Designing a minibinder for an Actinomadura YbaB/EbfC protein

An arginine near the start of a target helix was the most distinctive residue of this site, offering both a positive charge and a long side chain to pack against. Beside it lay a largely hydrophobic surface of strands and helices. The target was a YbaB/EbfC family nucleoid-associated protein from Actinomadura, possibly a single domain of it, and the binder had 91 residues. All structures and outcomes here were computed, and none came from an assay.

Target sequence: MTRPPDARARARAEQRLTELAEAERRMLETERAVNDHAEQLSDLDARHRHVRITQRIRPGLGTIEVDGDGRLLHVSLDRDGLVTSDRNLVGRRILDALAAARAEASARYKQEAARIARRNRV

Starting binder: MKKKKLSEEEIEEILDEIEERIKKDPKAFEEIVKEIEEVLDKIPNLIAKISFLGVNAWIFIVHGDSEELVEKFLEEYEDLMEEYLNKSPKN

In silico complex, binder last:
């Protein structure tokens, strides 16, 4: 058996090593949580590129389609709607529909990203 | 050579002439598509170009008699829209 001073010094050293090991475990858990959050956002980005959003060109002039990044994929115009419309407004109506489609794409992304953030609070 | 851009009034006159030509001879489409491309170079900004193409899409769909040629024009319109709108997304 060690003398009282030696036993106390050994006990303090062992406690310090335990505290350091616990601190290391907490740091690694934090690092893993941060990496999981980043991976979930990367997965969201990949899925979001393949979303398709269709928006009507008001009033009844046709449709436009964008992807999740807001890139224009298609414009389809409706003859019956155009015949009853002001020809000078067609371009503006298409731009309005595109803005609405892009706003929807952004809103969907933000909603998913917020869900991921709530799951991964550190 | 001076690069002179068209005014709004000049653009409107061109559009009225295109409409009258299509009404009288819907088969003039191929010549008019080429003229549209040349006019686009003289229009000062992309929003004005989109408006010009929108009016032409209206004319061709309302008065045109060749669905194949109207569809070809709309494909070119989609290409221009993609160039303008994908270059500067607002979102």
């Amino acid at each position: 058996m060690t003398r009282p001073p030696d036993a106390r010094a050994r006990a303090r050293a062992e406690q310090r090593l335990t505290e350091l090991a616990e601190a290391e475990r907490r740091m690694l858990e934090t690092e893993r949580a941060v990496n999981d959050h980043a991976e979930q956002l990367s997965d969201l980005d990949a899925r979001h590129r393949h979303v398709r959003i269709t928006q009507r060109i008001r009033p009844g002039l046709g449709t436009i389609e964008v992807d999740g990044d807001g890139r224009l994929l298609h414009v389809s115009l409706d003859r019956d709607g155009l015949v009853t419309s002001d020809r000078n407004l067609v371009g503006r109506r298409i731009l309005d529909a595109l803005a609405a489609a892009r706003a929807e794409a952004s809103a969907r992304y933000k909603q998913e990203a917020a869900r991921i953030a709530r799951r991964n609070r550190v | 050579m001076k690069k002179k851009k068209l005014s709004e009034e000049e653009i409107e006159e061109i559009l009225d002439e295109i409409e009258e030509r299509i009404k009288k001879d819907p088969k003039a489409f191929e010549e008019i598509v080429k003229e549209i491309e040349e006019v686009l170079d003289k229009i000062p900004n992309l929003i004005a170009k989109i408006s010009f193409l929108g009016v032409n899409a209206w004319i061709f769909i309302v008065h045109g008699d060749s669905e194949e040629l109207v569809e070809k024009f709309l494909e070119e319109y989609e290409d221009l829209m993609e160039e303008y709108l994908n270059k500067s997304p607002k979102n």

At the start, the binder's first helix formed salt bridges to target Arg87, its third lay against target Leu77, Leu82 and Arg87, and its fourth reached target Leu72, Ile94 and Leu98. Mutations always refer to the binder. Each mutant was built on, and compared with, the best design up to that point, called the reference.

Asp16Glu/Ile50Leu ranked worse than the starting design. Asp16 had formed a salt bridge with target Arg87, and Ile50, in the third helix, had rested on target Gly91 and Leu95. Both mutations preserved chemistry while altering shape, but the mutant could not be placed reliably, and their effects could not be separated.

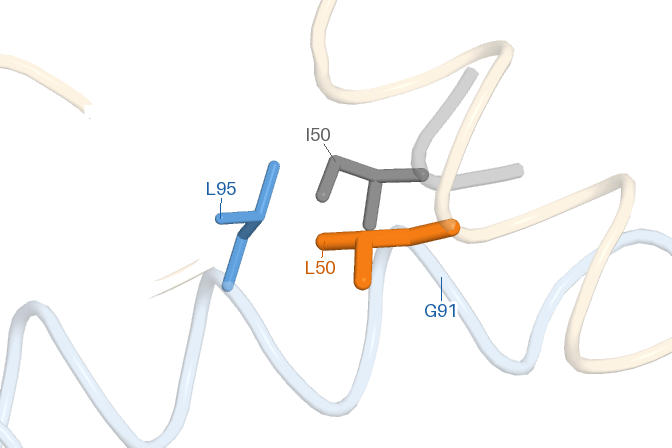
Ile50Leu beside target Gly91 and Leu95, with the old side chain in gray, the new one in orange and target residues in blue. Here and below, any dashes link polar atoms that lie close in one sampled model; the text counts only contacts that most of the models share.

Asp16Phe/Glu19Lys came out far behind in the prediction. Both original side chains had paired with target Arg87, and no dependable pose emerged without them. Making one uncharged and the other positive probably replaced attraction to the arginine with repulsion.

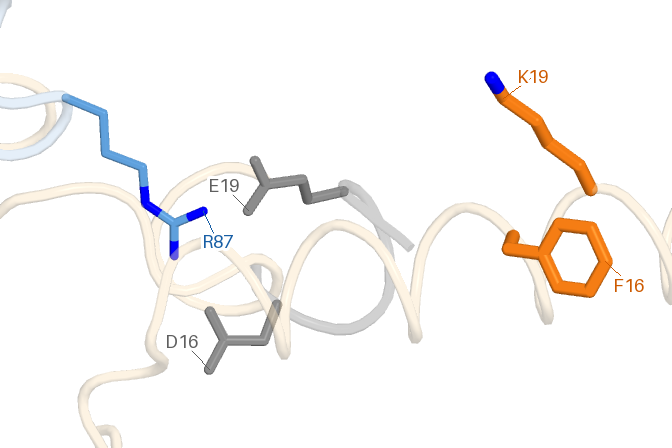
Asp16Phe/Glu19Lys near target Arg87, with the mutant laid onto the earlier pose.

Ile59Val/Ile61Leu was less likely to bind, by the model. In the third helix, Ile59 had only grazed target Arg87, whereas Ile61 had packed against target Leu77, Arg79 and Leu82 and made a backbone hydrogen bond to Arg79. Position 61 thus had more to lose, though the mutant's placement was too uncertain to show what changed.

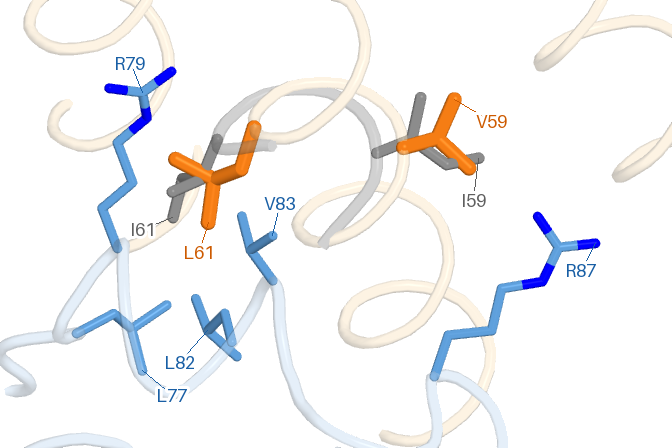
Ile59Val/Ile61Leu with target Leu77, Arg79, Leu82, Val83 and Arg87.

Tyr77Met ranked about level with the reference. The tyrosine, in the fourth helix, had leaned on target Ile94, which methionine scarcely reached. That aromatic contact seemed dispensable.

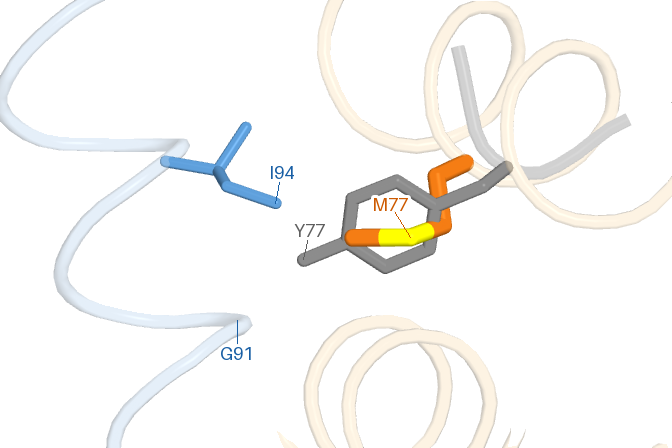
Tyr77Met near target Gly91 and Ile94, with the old binder laid onto the new pose.

Ile61Leu alone ranked worse. No trustworthy pose replaced the isoleucine's fit against target Leu77, Arg79 and Leu82. Leucine has the same size but branches farther from the backbone, so this patch appeared to be sensitive to shape as well as hydrophobicity.

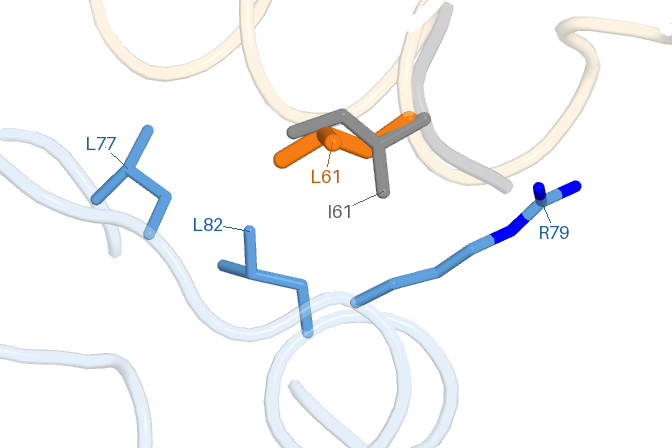
Ile61Leu beside target Leu77, Arg79 and Leu82.

Val55Ala/Val62Lys came out ahead in the prediction and became the reference. In the third helix, Ala55 still touched target Arg87, and binder Ile59 now packed there too. Lys62 gave up the valine's backbone hydrogen bond to target Arg79 and only brushed target Val83. The smaller residue at 55 may have let the helix settle around the arginine, but neither mutation was tested alone.

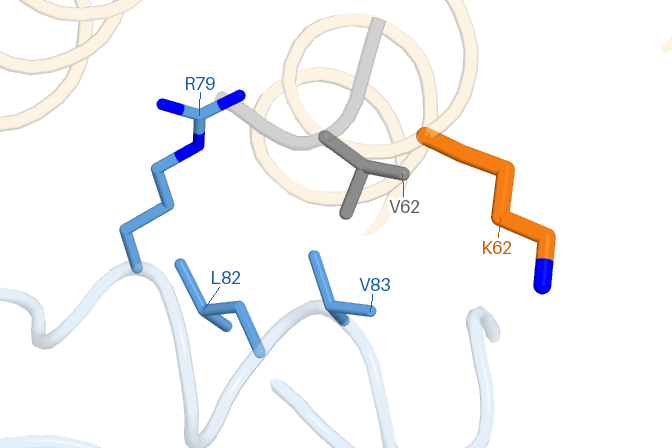
Val62Lys beside target Arg79, Leu82 and Val83.

Ile50Leu, on the new reference, ranked far worse. The isoleucine had sat on target Gly91 and Leu95, and the leucine mutant had no well-defined pose. A glycine lets a partner come close to the helix backbone, which may have left little tolerance for different branching.

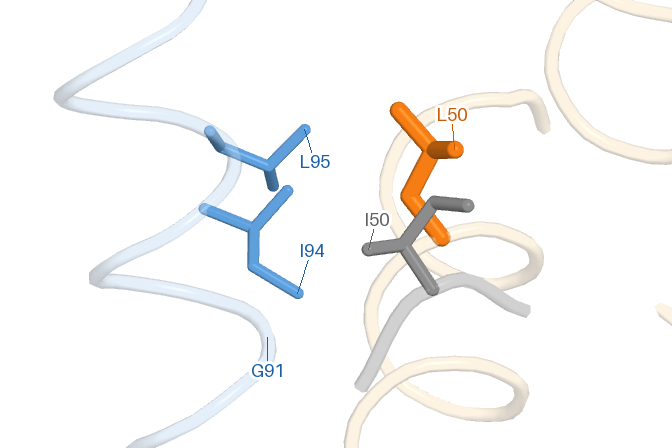
Ile50Leu with target Gly91, Ile94 and Leu95.

Lys90Arg left the prediction essentially unchanged. The lysine, in the binder's terminal loop, had made no lasting contact, while arginine lay against target Asp69 and hydrogen-bonded to its backbone. A contact from a probably mobile tail seemed to add little.

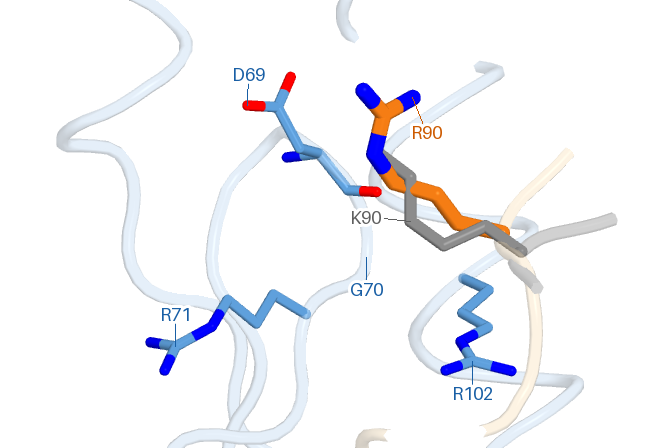
Lys90Arg near target Asp69, Gly70, Arg71 and Arg102.

Glu78Phe/Asn86Glu was far less likely to bind, by the model. In the fourth helix, Glu78 had lain along target Val75, Ser76 and Leu77, hydrogen-bonding to the Leu77 backbone, and Asn86 had bonded to the backbone of target Leu72. Neither new side chain could make the same bond, and the mutant found no reliable placement.

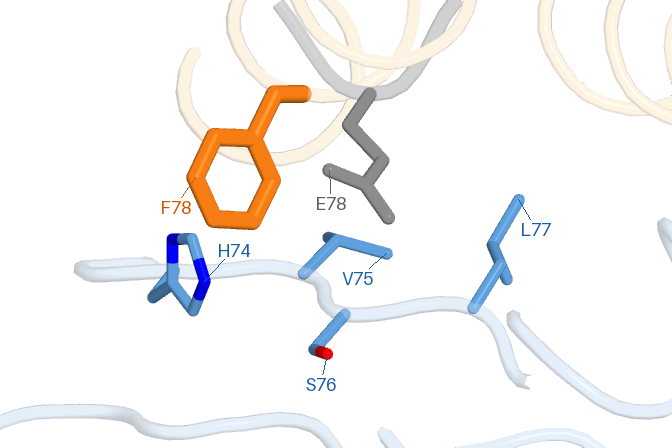
Glu78Phe near target His74, Val75, Ser76 and Leu77, with the mutant laid onto the earlier pose.

Glu78Phe by itself ranked better and was carried forward. The binder shifted, and the ring left the glutamate's place along the strand for target Leu72 and Leu98, a hydrophobic surface that plausibly suited it. Binder Met81 and Tyr84 reached target Leu95, and binder Glu12 gained a hydrogen bond to target Asn88. Binder Ile59 left target Arg87, and binder Leu85 and Asn86 left target Leu72. This implicated Asn86Glu in the preceding result, though the lost hydrogen bond could hardly be the whole reason, since it disappeared here too.

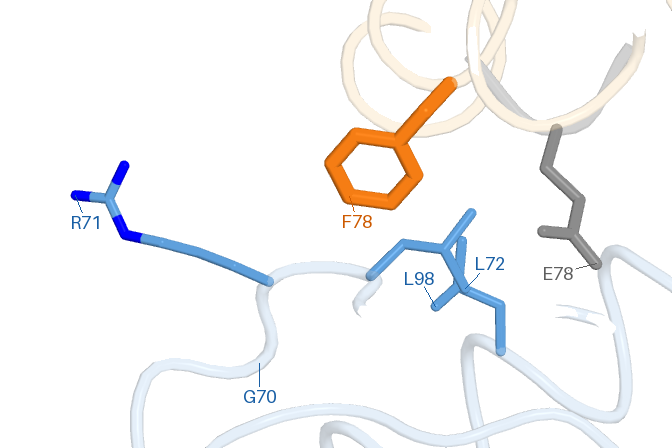
Glu78Phe near target Leu72 and Leu98, with the old binder laid onto the new pose.

Glu71Arg fell far behind in the prediction. The glutamate had just skimmed the target strand from His74 to Leu77, and arginine made no persistent contact. The pose moved, taking binder Phe78 off target Leu72 and binder Met81 and Tyr84 off target Leu95, while other contacts formed. Charge reversal near an arginine-rich target may have hurt, but the contacts left the cause open.

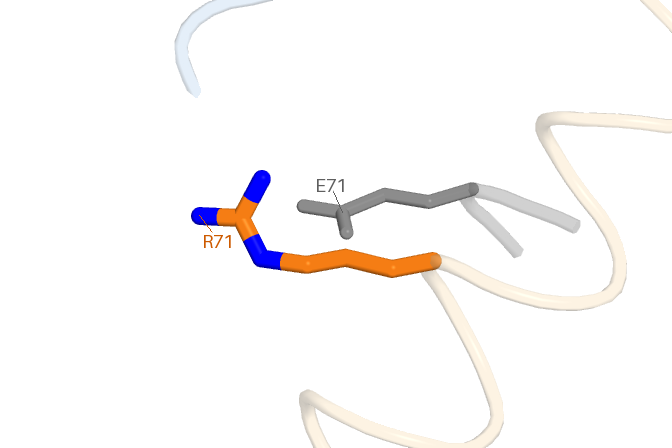
Glu71Arg, with the old binder laid onto the new pose and no target residue near enough to draw.

Glu19Asp/Leu85Tyr ranked about the same as the reference. The shorter Asp19 lost the salt bridge to target Arg87. Leu85 had packed on target Leu95, Leu98, Ala99 and Arg102, whereas tyrosine touched target Leu72 and Leu98 and took over from binder Asn86 in hydrogen-bonding to Arg102. Gains and losses may have cancelled.

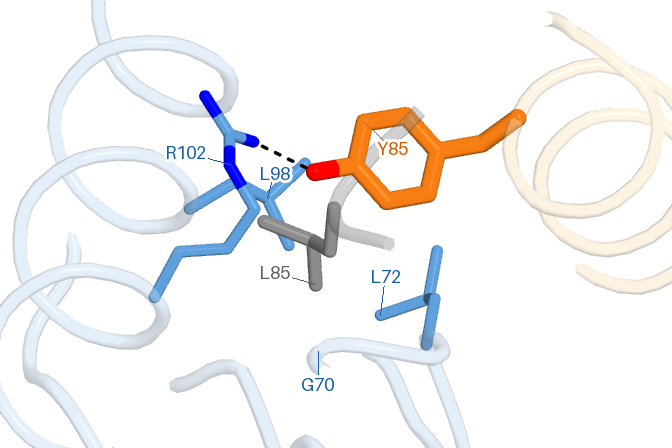
Leu85Tyr near target Leu72, Leu98 and Arg102, with the old binder laid onto the new pose.

Tyr77Leu was more likely to bind, by the model, and became the reference. Neither side chain held a contact with the target, but the binder moved. Its Ile47 met target Leu95, Ile59 returned to target Arg87, and Phe78 traded target Leu72 for target Leu77, while Met81 and Tyr84 left target Leu95. Much the same shift had accompanied Glu71Arg, so it did not explain the gain. An effect on the binder's own helix packing was possible.

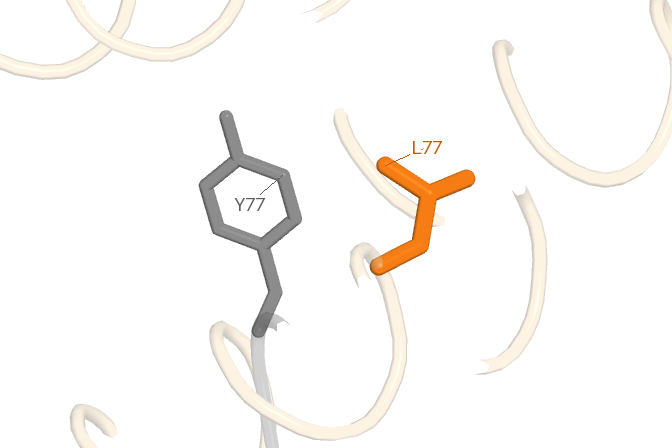
Tyr77Leu, with the old binder laid onto the new pose and no target residue close enough to show.

Ala57Leu/Met81Leu ranked better and was kept. Ala57 had hardly reached target Leu77 and Leu82, whereas leucine packed against Leu77. Met81 had touched target Ile94, and its replacement spanned target Leu72, Ile94 and Leu98. Binder Trp58 and Lys62 gained hydrogen bonds to target Ser85 and the Val83 backbone, respectively, although binder Ile50 left target Gly91 and binder Phe78 left target Val75 and Leu77. Fuller hydrophobic coverage was a likely reason, with each leucine's share unknown.

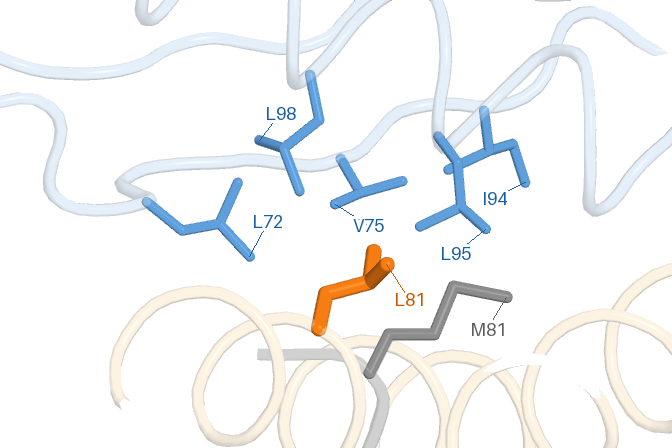
Met81Leu with target Leu72, Val75, Ile94, Leu95 and Leu98.

Ala55Leu came out far behind in the prediction. Leucine touched target Arg87 as alanine had, but binder Ile59 lost its packing there, and the hydrogen bonds from binder Glu12 to target Asn88 and binder Trp58 to target Ser85 vanished. The larger side chain probably crowded its neighbours away from the target.

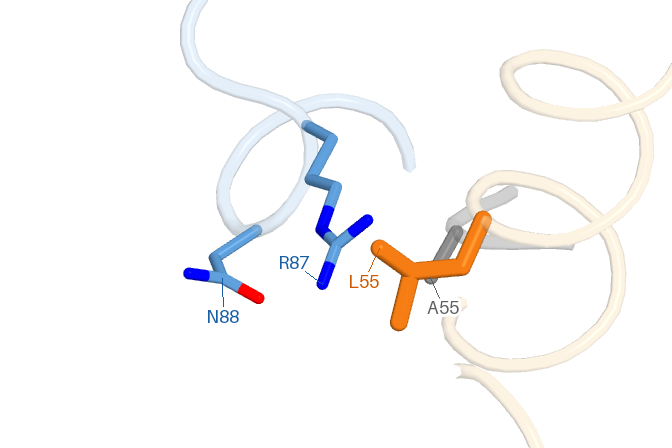
Ala55Leu beside target Arg87 and Asn88.

Glu12Gln made no appreciable difference to the ranking. In the first helix, glutamate had formed a salt bridge with target Arg87 and a hydrogen bond to target Asn88, and glutamine hydrogen-bonded to both. With binder Asp16 and Glu19 still present, this charge seemed expendable.

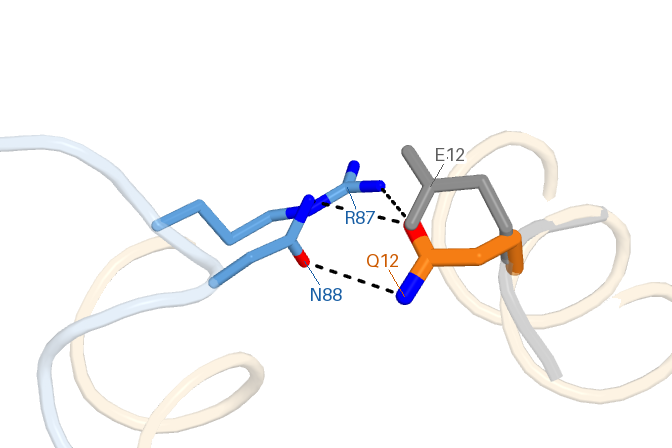
Glu12Gln beside target Arg87 and Asn88.

The best design overall carried Val55Ala/Ala57Leu/Val62Lys/Tyr77Leu/Glu78Phe/Met81Leu. It ranked far better than the start, with a confidently predicted interface.

Final binder: MKKKKLSEEEIEEILDEIEERIKKDPKAFEEIVKEIEEVLDKIPNLIAKISFLGANLWIFIKHGDSEELVEKFLEELFDLLEEYLNKSPKN

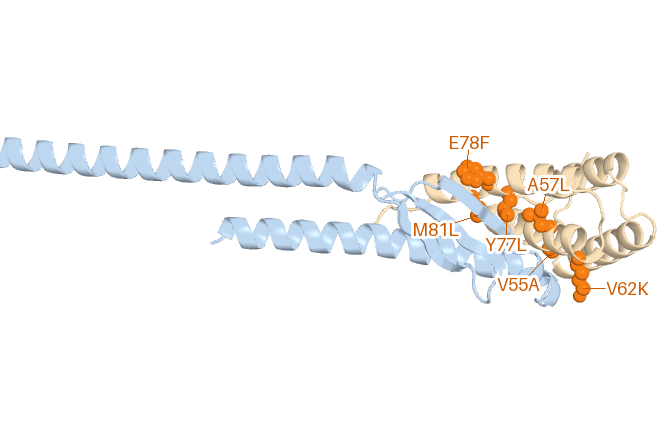
The whole final complex, with the target pale blue, the binder pale orange and side chains that differ from the start as orange spheres.

The predictions favored surrounding target Arg87 with acidic residues at binder positions 16 and 19, a hydrogen-bonding residue at 12, and close packing from Leu15, Ile59 and a small residue at 55. Binder Trp58, never varied, tied this region to target Leu82, Ser85 and Val90. The hydrophobic surface was best served by isoleucine at binder position 50 against target Leu95 and at 61 against target Leu77 and Leu82, with leucines at 57 and 81 and Phe78 near target Leu72. Leucine was also preferred to tyrosine at binder position 77, outside the contact surface. The model disfavored removing both acids at 16 and 19, leucine at 50, 55 or 61, arginine at 71 and, at least alongside Phe78, glutamate at 86.